The target was a histone deacetylase from Pentapetalae.

Target sequence: MEFWGVEVKSGQPLKVNLGEGKVLHLSQACLGEIKNTKSSDSVCLYVNVDGKKLVLGTLNSEKLPQQLFDLVFDKDFQISHNWKNGSVFFYGYKADQPIDGPSYPSRI

Starting minibinder sequence: GDLYITQDKDGNIHVYREDDGKRVEIYSDDLREEDFAGYKSIRIVIEPEMLKNLKALNKFIKKLPKAYPDIPIIIEFPNGAEIVLN

Backbone model:
Amino acid sequence: MEFWGVEVKSGQPLKVNLGEGKVLHLSQACLGEIKNTKSSDSVCLYVNVDGKKLVLGTLNSEKLPQQLFDLVFDKDFQISHNWKNGSVFFYGYKADQPIDGPSYPSRI
Amino acid sequence: GDLYITQDKDGNIHVYREDDGKRVEIYSDDLREEDFAGYKSIRIVIEPEMLKNLKALNKFIKKLPKAYPDIPIIIEFPNGAEIVLN
């Protein structure tokens, strides 16, 4: 098991490459530095996998600056968000693909 | 108390504890796996800019669950987010 974490900058979608025989557990997303605590920014989080763009969830700089997930990816994917005022950080871990494991929701 | 692990900008691992609110560095040449025993938790402090190179940190992290299965291993992030590894 390996810790995995990335910064996704404003306007810069990021490709995540898993490597052969690996799965990625996405555990958390959180906003980076919040410069203006008096404004309430709503932030939409996206993933693109197999050519489909899906909404992972939403964050809010005032009310919900972080969100927990329990998602498993068995293919490379792209992460993006629509926050114009900063980065979103995504955290999780990589593991070896199970030999006889349960189904994984690779297309959330 | 808690044991803290971080990585500097050059990729070097730093381990420290707090004694009466003061940071006490523990140098790697003096560290063995048994030297982590007796702490309440092991807390890994992540700075955003070190995410580009986690190879050294991940090698270190792989050893901790085997050596300390009963101690919480916690990753701390700049905005106060936490992940518990075990």

All structures and binding changes here were predicted for each variant, not measured.

The first mutant, A81G+V84P, altered two residues in strand 6 of the starting binder, which could not be placed reliably on the target. It was predicted to engage the target more strongly and became the parent. Gly81 grazed target Gln28 and Leu68, while Pro84 made no lasting contact. Such sparse contacts did not explain the gain.

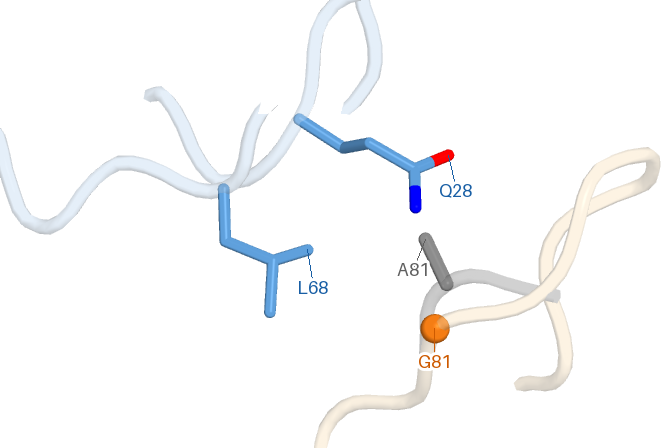
A81G near target Gln28 and Leu68, with the old binder laid onto the new pose (old side chain gray, new residue orange, target residues blue). The close-ups each come from a single predicted structure, whose polar contacts are dashed; the discussion ignores those that don't recur across predictions.

I46E+L54M replaced a loop isoleucine and a helix 3 leucine, both of which rested against target Phe3. Following these substitutions, the binder was predicted to bind far more weakly, and the parent was kept. No reliable pose remained. A charged glutamate beside the aromatic ring was a plausible cause, although the methionine may have contributed.

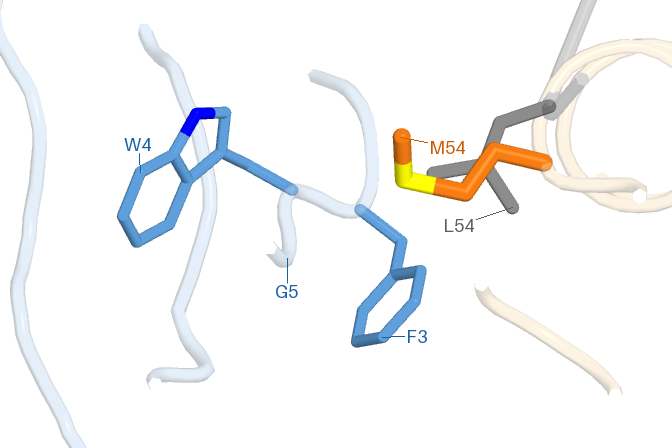
L54M with target Phe3, Trp4 and Gly5.

L54Q+I83V changed the same leucine beside target Phe3, along with strand 6 residue Ile83, which lay against target Tyr93. Predicted affinity rose, and this mutant became the parent. Gln54 touched target Phe3 and Trp4 and hydrogen-bonded to the Gly5 backbone, while Val83 stayed on Tyr93. Binder Lys62 gained a salt bridge to target Glu2, and binder Phe77 traded target Gln28 for Gly92. The glutamine probably helped because its amide can bond to a strand's backbone, as leucine's side chain cannot.

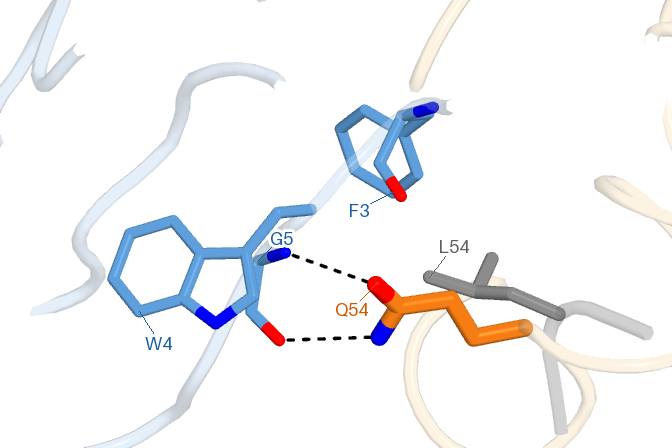
L54Q with target Phe3, Trp4 and Gly5.

N79E+P84V replaced loop residue Asn79, which touched target Gln66, and Pro84, which by then brushed target Met1. With these introduced, the modelled complex was about as tight as before, and the parent stayed. Glu79 reached target Cys30 as well as Gln66, and Val84 had no persistent contact. The glutamate formed no salt bridge, which may be why it added little.

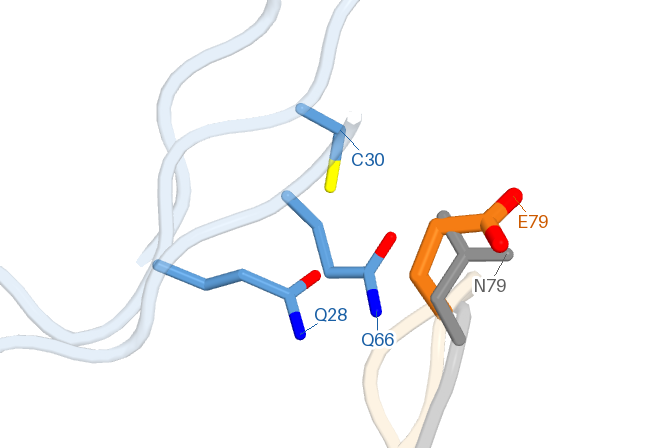
N79E with target Gln28, Cys30 and Gln66.

K62L+V83L changed the helix 3 lysine paired with target Glu2 and the valine on target Tyr93. Predicted binding was reduced, and neither substitution was kept. Leu62 lay against target Met1 and Glu2, and Leu83 still met Tyr93. The likely cost was the salt bridge, since leucine can touch a glutamate but cannot balance its charge.

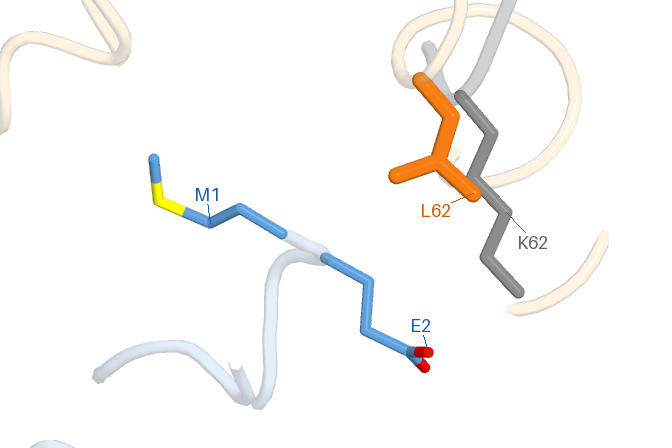
K62L with target Met1 and Glu2.

A56K+N79G altered Ala56 in helix 3, which had no regular target contact, and Asn79, next to target Gln66. The pair made the binder stickier toward the target in the prediction and was carried forward. Lys56 also stayed off the interface. The Gly79 backbone hydrogen-bonded to target Gln28, while binder Pro78 lost its own backbone bond to that residue. Glycine's flexibility may have let the loop settle better, though an indirect effect of the lysine was also possible.

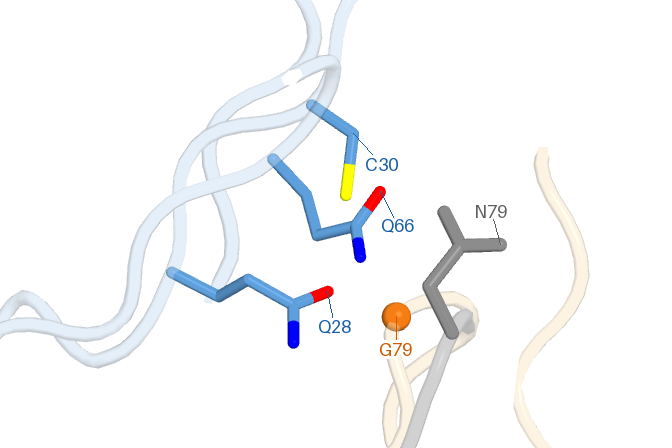
N79G with target Gln28, Cys30 and Gln66.

L51I+N58K changed two helical residues. Leu51, in helix 2, sat among target Phe3, Gly5, Val6, Phe89 and Tyr91. Asn58, in helix 3, touched target Glu2 and Phe3 and hydrogen-bonded to the Phe3 backbone. The mutant was predicted to engage the target far less strongly than the parent and was dropped. It had no dependable pose. Isoleucine's branch near the backbone may have fitted poorly, and lysine was probably unable to reproduce the short amide's bond.

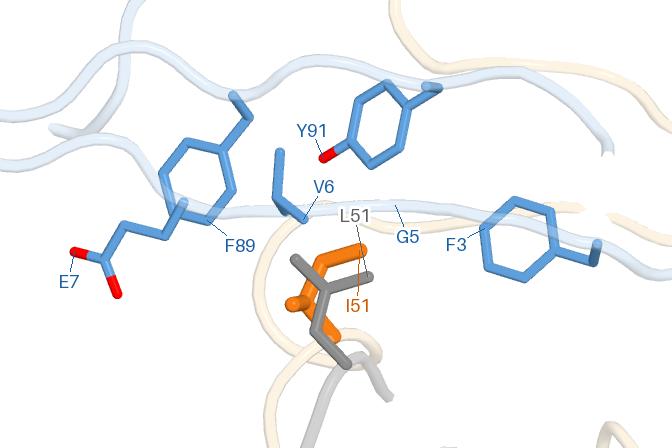
L51I with target Phe3, Gly5, Val6, Glu7, Phe89 and Tyr91.

I46L+G79I replaced two loop residues: Ile46, against target Phe3 and Tyr91, and Gly79, bonded through its backbone to target Gln28. Afterwards the binder was expected to bind far more weakly, so the parent stood. Leu46 kept only Phe3, and Ile79 leaned on target Gln28 and Gln66. The backbone bond passed to binder Gly80, and binder Phe77 left target Phe3. The loss of aromatic packing suggested that shape mattered at position 46, although a bulkier residue 79 could also have strained its loop.

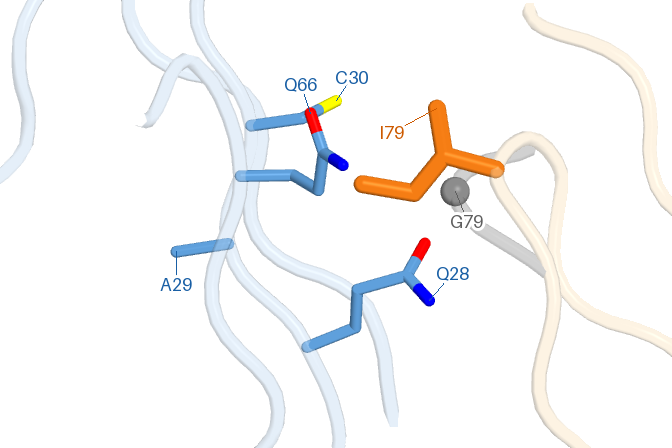
G79I with target Gln28, Ala29, Cys30 and Gln66.

Q54L+V83I changed Gln54, which touched target Phe3 and Trp4 and bonded to the Gly5 backbone, and Val83, on target Tyr93. Predicted affinity fell sharply, and the parent was retained. Leu54 touched only Phe3, whereas Ile83 spread across target Ser27, Gly92 and Tyr93. Binder Lys62 lost its salt bridge to target Glu2, and binder Phe77 lost target Gly92. Restoring these two starting residues thus undid the earlier polar contacts, and the wider packing at position 83 apparently could not compensate.

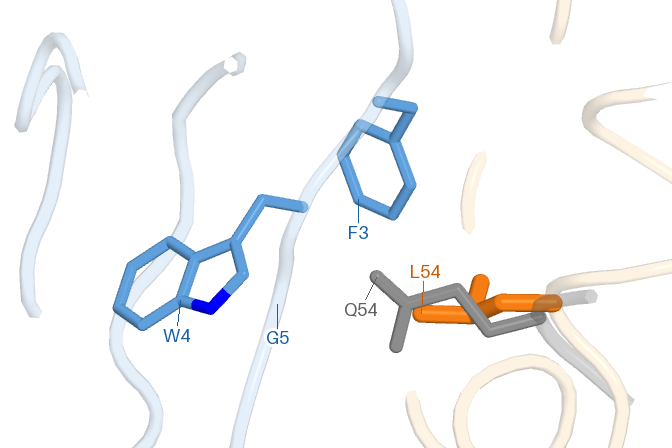
Q54L with target Phe3, Trp4 and Gly5.

P48T+Q54L combined the same glutamine substitution with one at Pro48, which lay in helix 2 against target Phe89. With both introduced, the modelled complex was much weaker, and the mutant was set aside. Thr48 still met Phe89, but Leu54 again reached only target Phe3, and binder Ile46 lost target Tyr91. Two large losses sharing Q54L pointed to the hydrogen bond with target Gly5, though neither mutant tested it alone.

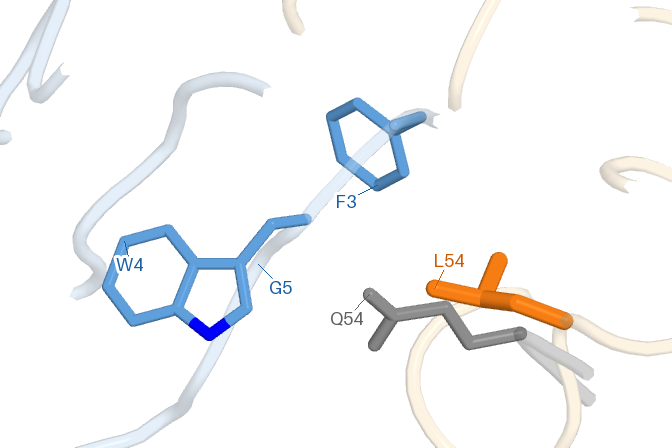
Q54L beside target Phe3, Trp4 and Gly5.

L51T+P78M replaced the leucine nestled among target Phe3, Gly5, Val6, Phe89 and Tyr91, and a loop proline resting on Tyr91. Computed binding was greatly reduced, leaving the parent in place. Thr51 lost Phe3 and Tyr91, while Met78 touched target Gln28, Cys30 and Tyr91 and made a backbone bond to Gln28. Binder Glu47 and Glu49 gained backbone bonds to target Tyr91, but binder Pro48 and Phe77 came off target Phe89 and Phe3, respectively. Threonine was probably too small and polar to span the aromatic patch.

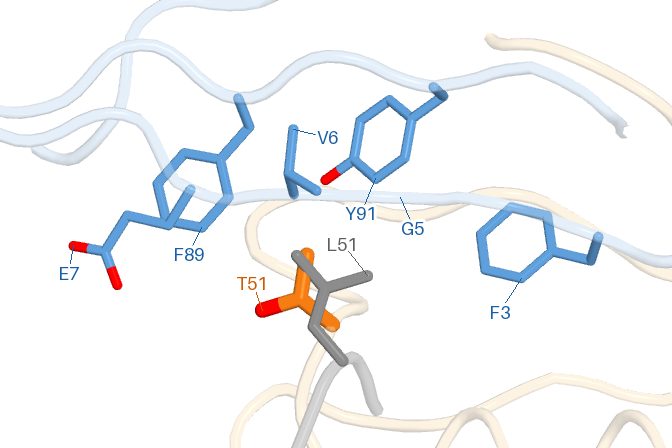
L51T with target Phe3, Gly5, Val6, Glu7, Phe89 and Tyr91.

P48W+N58K changed the proline on target Phe89 and the asparagine bonded to the target Phe3 backbone. The substitutions left the binder far less sticky in the prediction and were discarded. The mutant could not be positioned with confidence. Tryptophan may have been too bulky, but N58K had also been present in an earlier loss of the pose, making the missing amide a likely contributor.

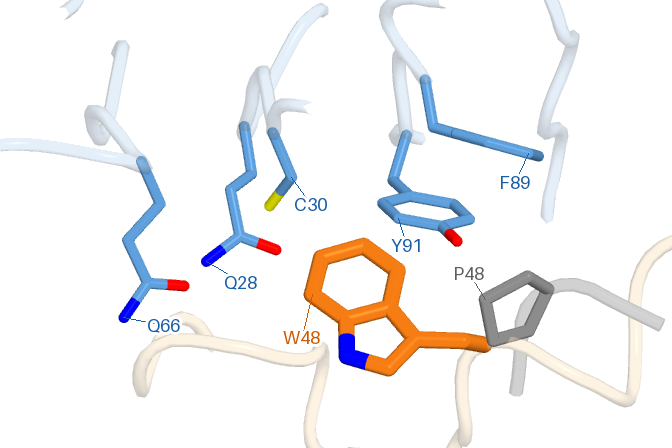
P48W with target Gln28, Cys30, Gln66, Phe89 and Tyr91.

G38K+I46V altered two loop residues: Gly38, with no consistent target contact, and Ile46, against target Phe3 and Tyr91. This mutant was predicted to engage the target more strongly than the parent and replaced it. Lys38 remained off the interface, and Val46 kept both aromatic partners. Binder Leu51 gained target Glu7, binder Leu57 gained target Phe3, and binder Gln54 shifted its packing from target Trp4 to Gly5. Binder Phe77 gave up target Phe3 and Gly92. The smaller valine may have let the helices seat more closely, although its effect was not separated from the lysine's.

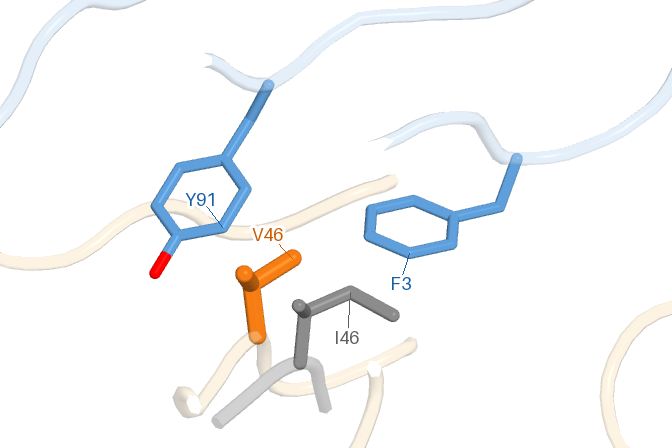
I46V with target Phe3 and Tyr91.

Q54P+N58V replaced the two helix 3 amides that bonded to the target backbone at Gly5 and Phe3. Following this, the binder was predicted to bind far more weakly, and the parent was kept. The pose shifted, putting Pro54 against target Val6, Phe89 and Tyr91, with Val58 merely touching Phe3. Binder Val46 and Pro48 lost their aromatic partners, while binder Leu51 and Lys52 reached target Cys30 and Gly32. The two hydrogen bonds had probably held the helix in register, and proline may also have distorted it.

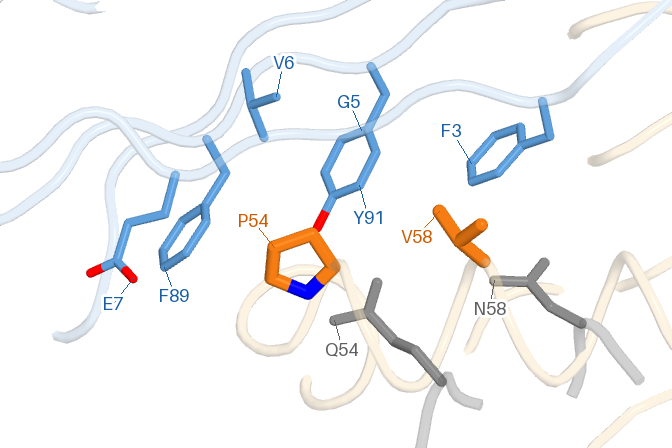
Q54P+N58V with target Phe3, Gly5, Val6, Glu7, Phe89 and Tyr91, the old binder laid onto the new pose.

F77S+P78N changed Phe77 in strand 5, which covered target Ser27, Gln28 and Tyr91, and Pro78, which in this parent touched target Cys30 and Tyr91 and again had a backbone bond to Gln28. Predicted affinity fell steeply, and the mutant was dropped. Ser77 hydrogen-bonded to Gln28 and Asn78 to Tyr91, and both touched that tyrosine. However, binder Val46, Leu51 and Leu57 lost target Tyr91, Glu7 and Phe3, respectively. The new polar bonds seemed a poor exchange for the nonpolar surface of two rings.

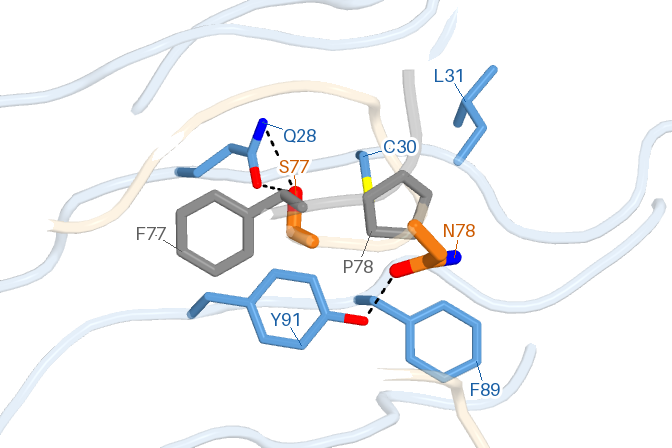
F77S+P78N with target Gln28, Cys30, Leu31, Phe89 and Tyr91, the old binder laid onto the new pose.

L51W+L57G replaced Leu51, then touching target Phe3, Gly5, Val6, Glu7, Phe89 and Tyr91, and helix 3 residue Leu57, on Phe3. With these introduced, the computed complex was much weaker, and the parent stayed. Trp51 met only Phe3, and Gly57 made no stable contact. Binder Pro48 and Lys62 lost their packing against target Phe89 and Glu2. Tryptophan was probably too large for the leucine's site, while glycine removed a side chain and may have loosened the helix.

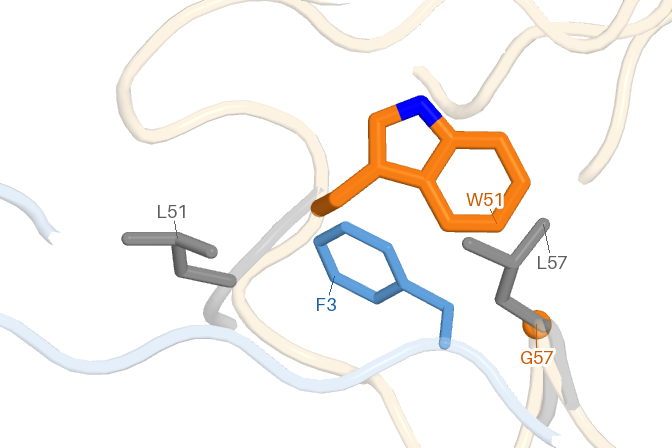
L51W+L57G with target Phe3, the old binder laid onto the new pose.

N58V+V83I changed the asparagine that touched target Glu2 and bonded to the Phe3 backbone, and the valine on target Tyr93. Predicted binding was greatly reduced, and neither substitution was adopted. No trustworthy pose emerged. Valine's side chain cannot hydrogen-bond and is poorly suited to helices, so position 58 was the likelier cause, though V83I had also appeared in an earlier large loss.

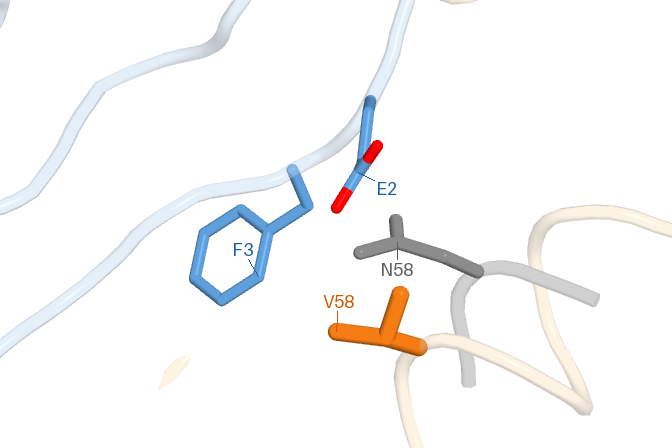
N58V with target Glu2 and Phe3.

K62V+L85R replaced the lysine salt-bridged to target Glu2 and loop residue Leu85, which lay against target Met1 and Tyr93. The pair rendered the binder far less sticky in the prediction and was not kept. The binder again lacked a reliable placement. Removing a charge pair and putting a new charge on a largely nonpolar contact could each have contributed.

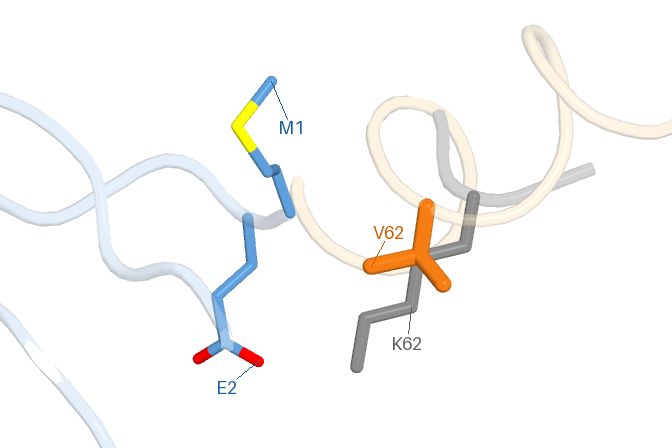
K62V with target Met1 and Glu2, the mutant laid onto the earlier design's pose.

The best design overall was the parent produced by G38K+I46V, which differed from the start by G38K+I46V+L54Q+A56K+N79G+A81G+I83V+V84P. Its predicted binding was far better than that of the starting binder, and its interface was modelled with confidence.

Final minibinder sequence: GDLYITQDKDGNIHVYREDDGKRVEIYSDDLREEDFAKYKSIRIVVEPEMLKNQKKLNKFIKKLPKAYPDIPIIIEFPGGGEVPLN

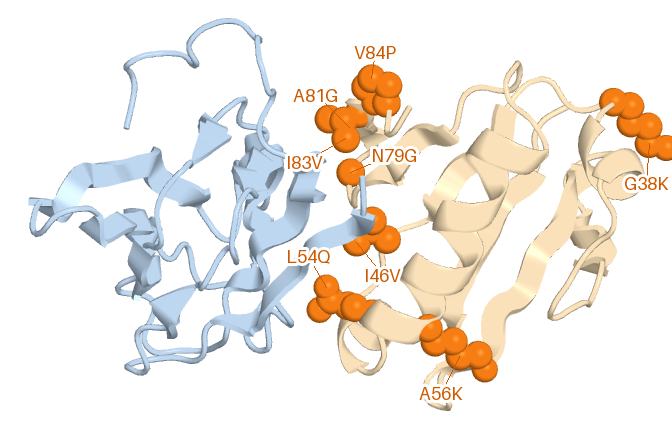
The whole final complex, with the target pale blue, the binder pale orange and the side chains that differ from the start shown as orange spheres.

The predictions favored a binder that covered the aromatic residues on the target's strands with closely fitting nonpolar side chains. Because substitutions came in pairs, the preference at each position remained an inference. Binder Leu51 was central, spanning target Phe3, Phe89 and Tyr91, with support from a small branched Val46, Pro48 and Leu57. The rings of binder Phe77 and Pro78 covered the area around target Gln28 and Tyr91, while binder Ile75, a compact Val83 and Leu85 gathered around target Tyr93. Along helix 3, the predictions favored three polar anchors: the Gln54 and Asn58 amides bonded to the target backbone at Gly5 and Phe3, and a positive Lys62 paired with target Glu2. Glycines at binder positions 79 and 81 accompanied predicted gains without carrying the final interface.

The changes to avoid, by the same predictions, were replacing either amide or the lysine, making binder position 51 smaller, larger or differently branched, putting a charge at 46 or 85, enlarging 83, and exchanging the rings at 77 and 78 for small polar residues. Added contacts elsewhere did not rescue predicted binding when the aromatic packing or the polar anchors were lost.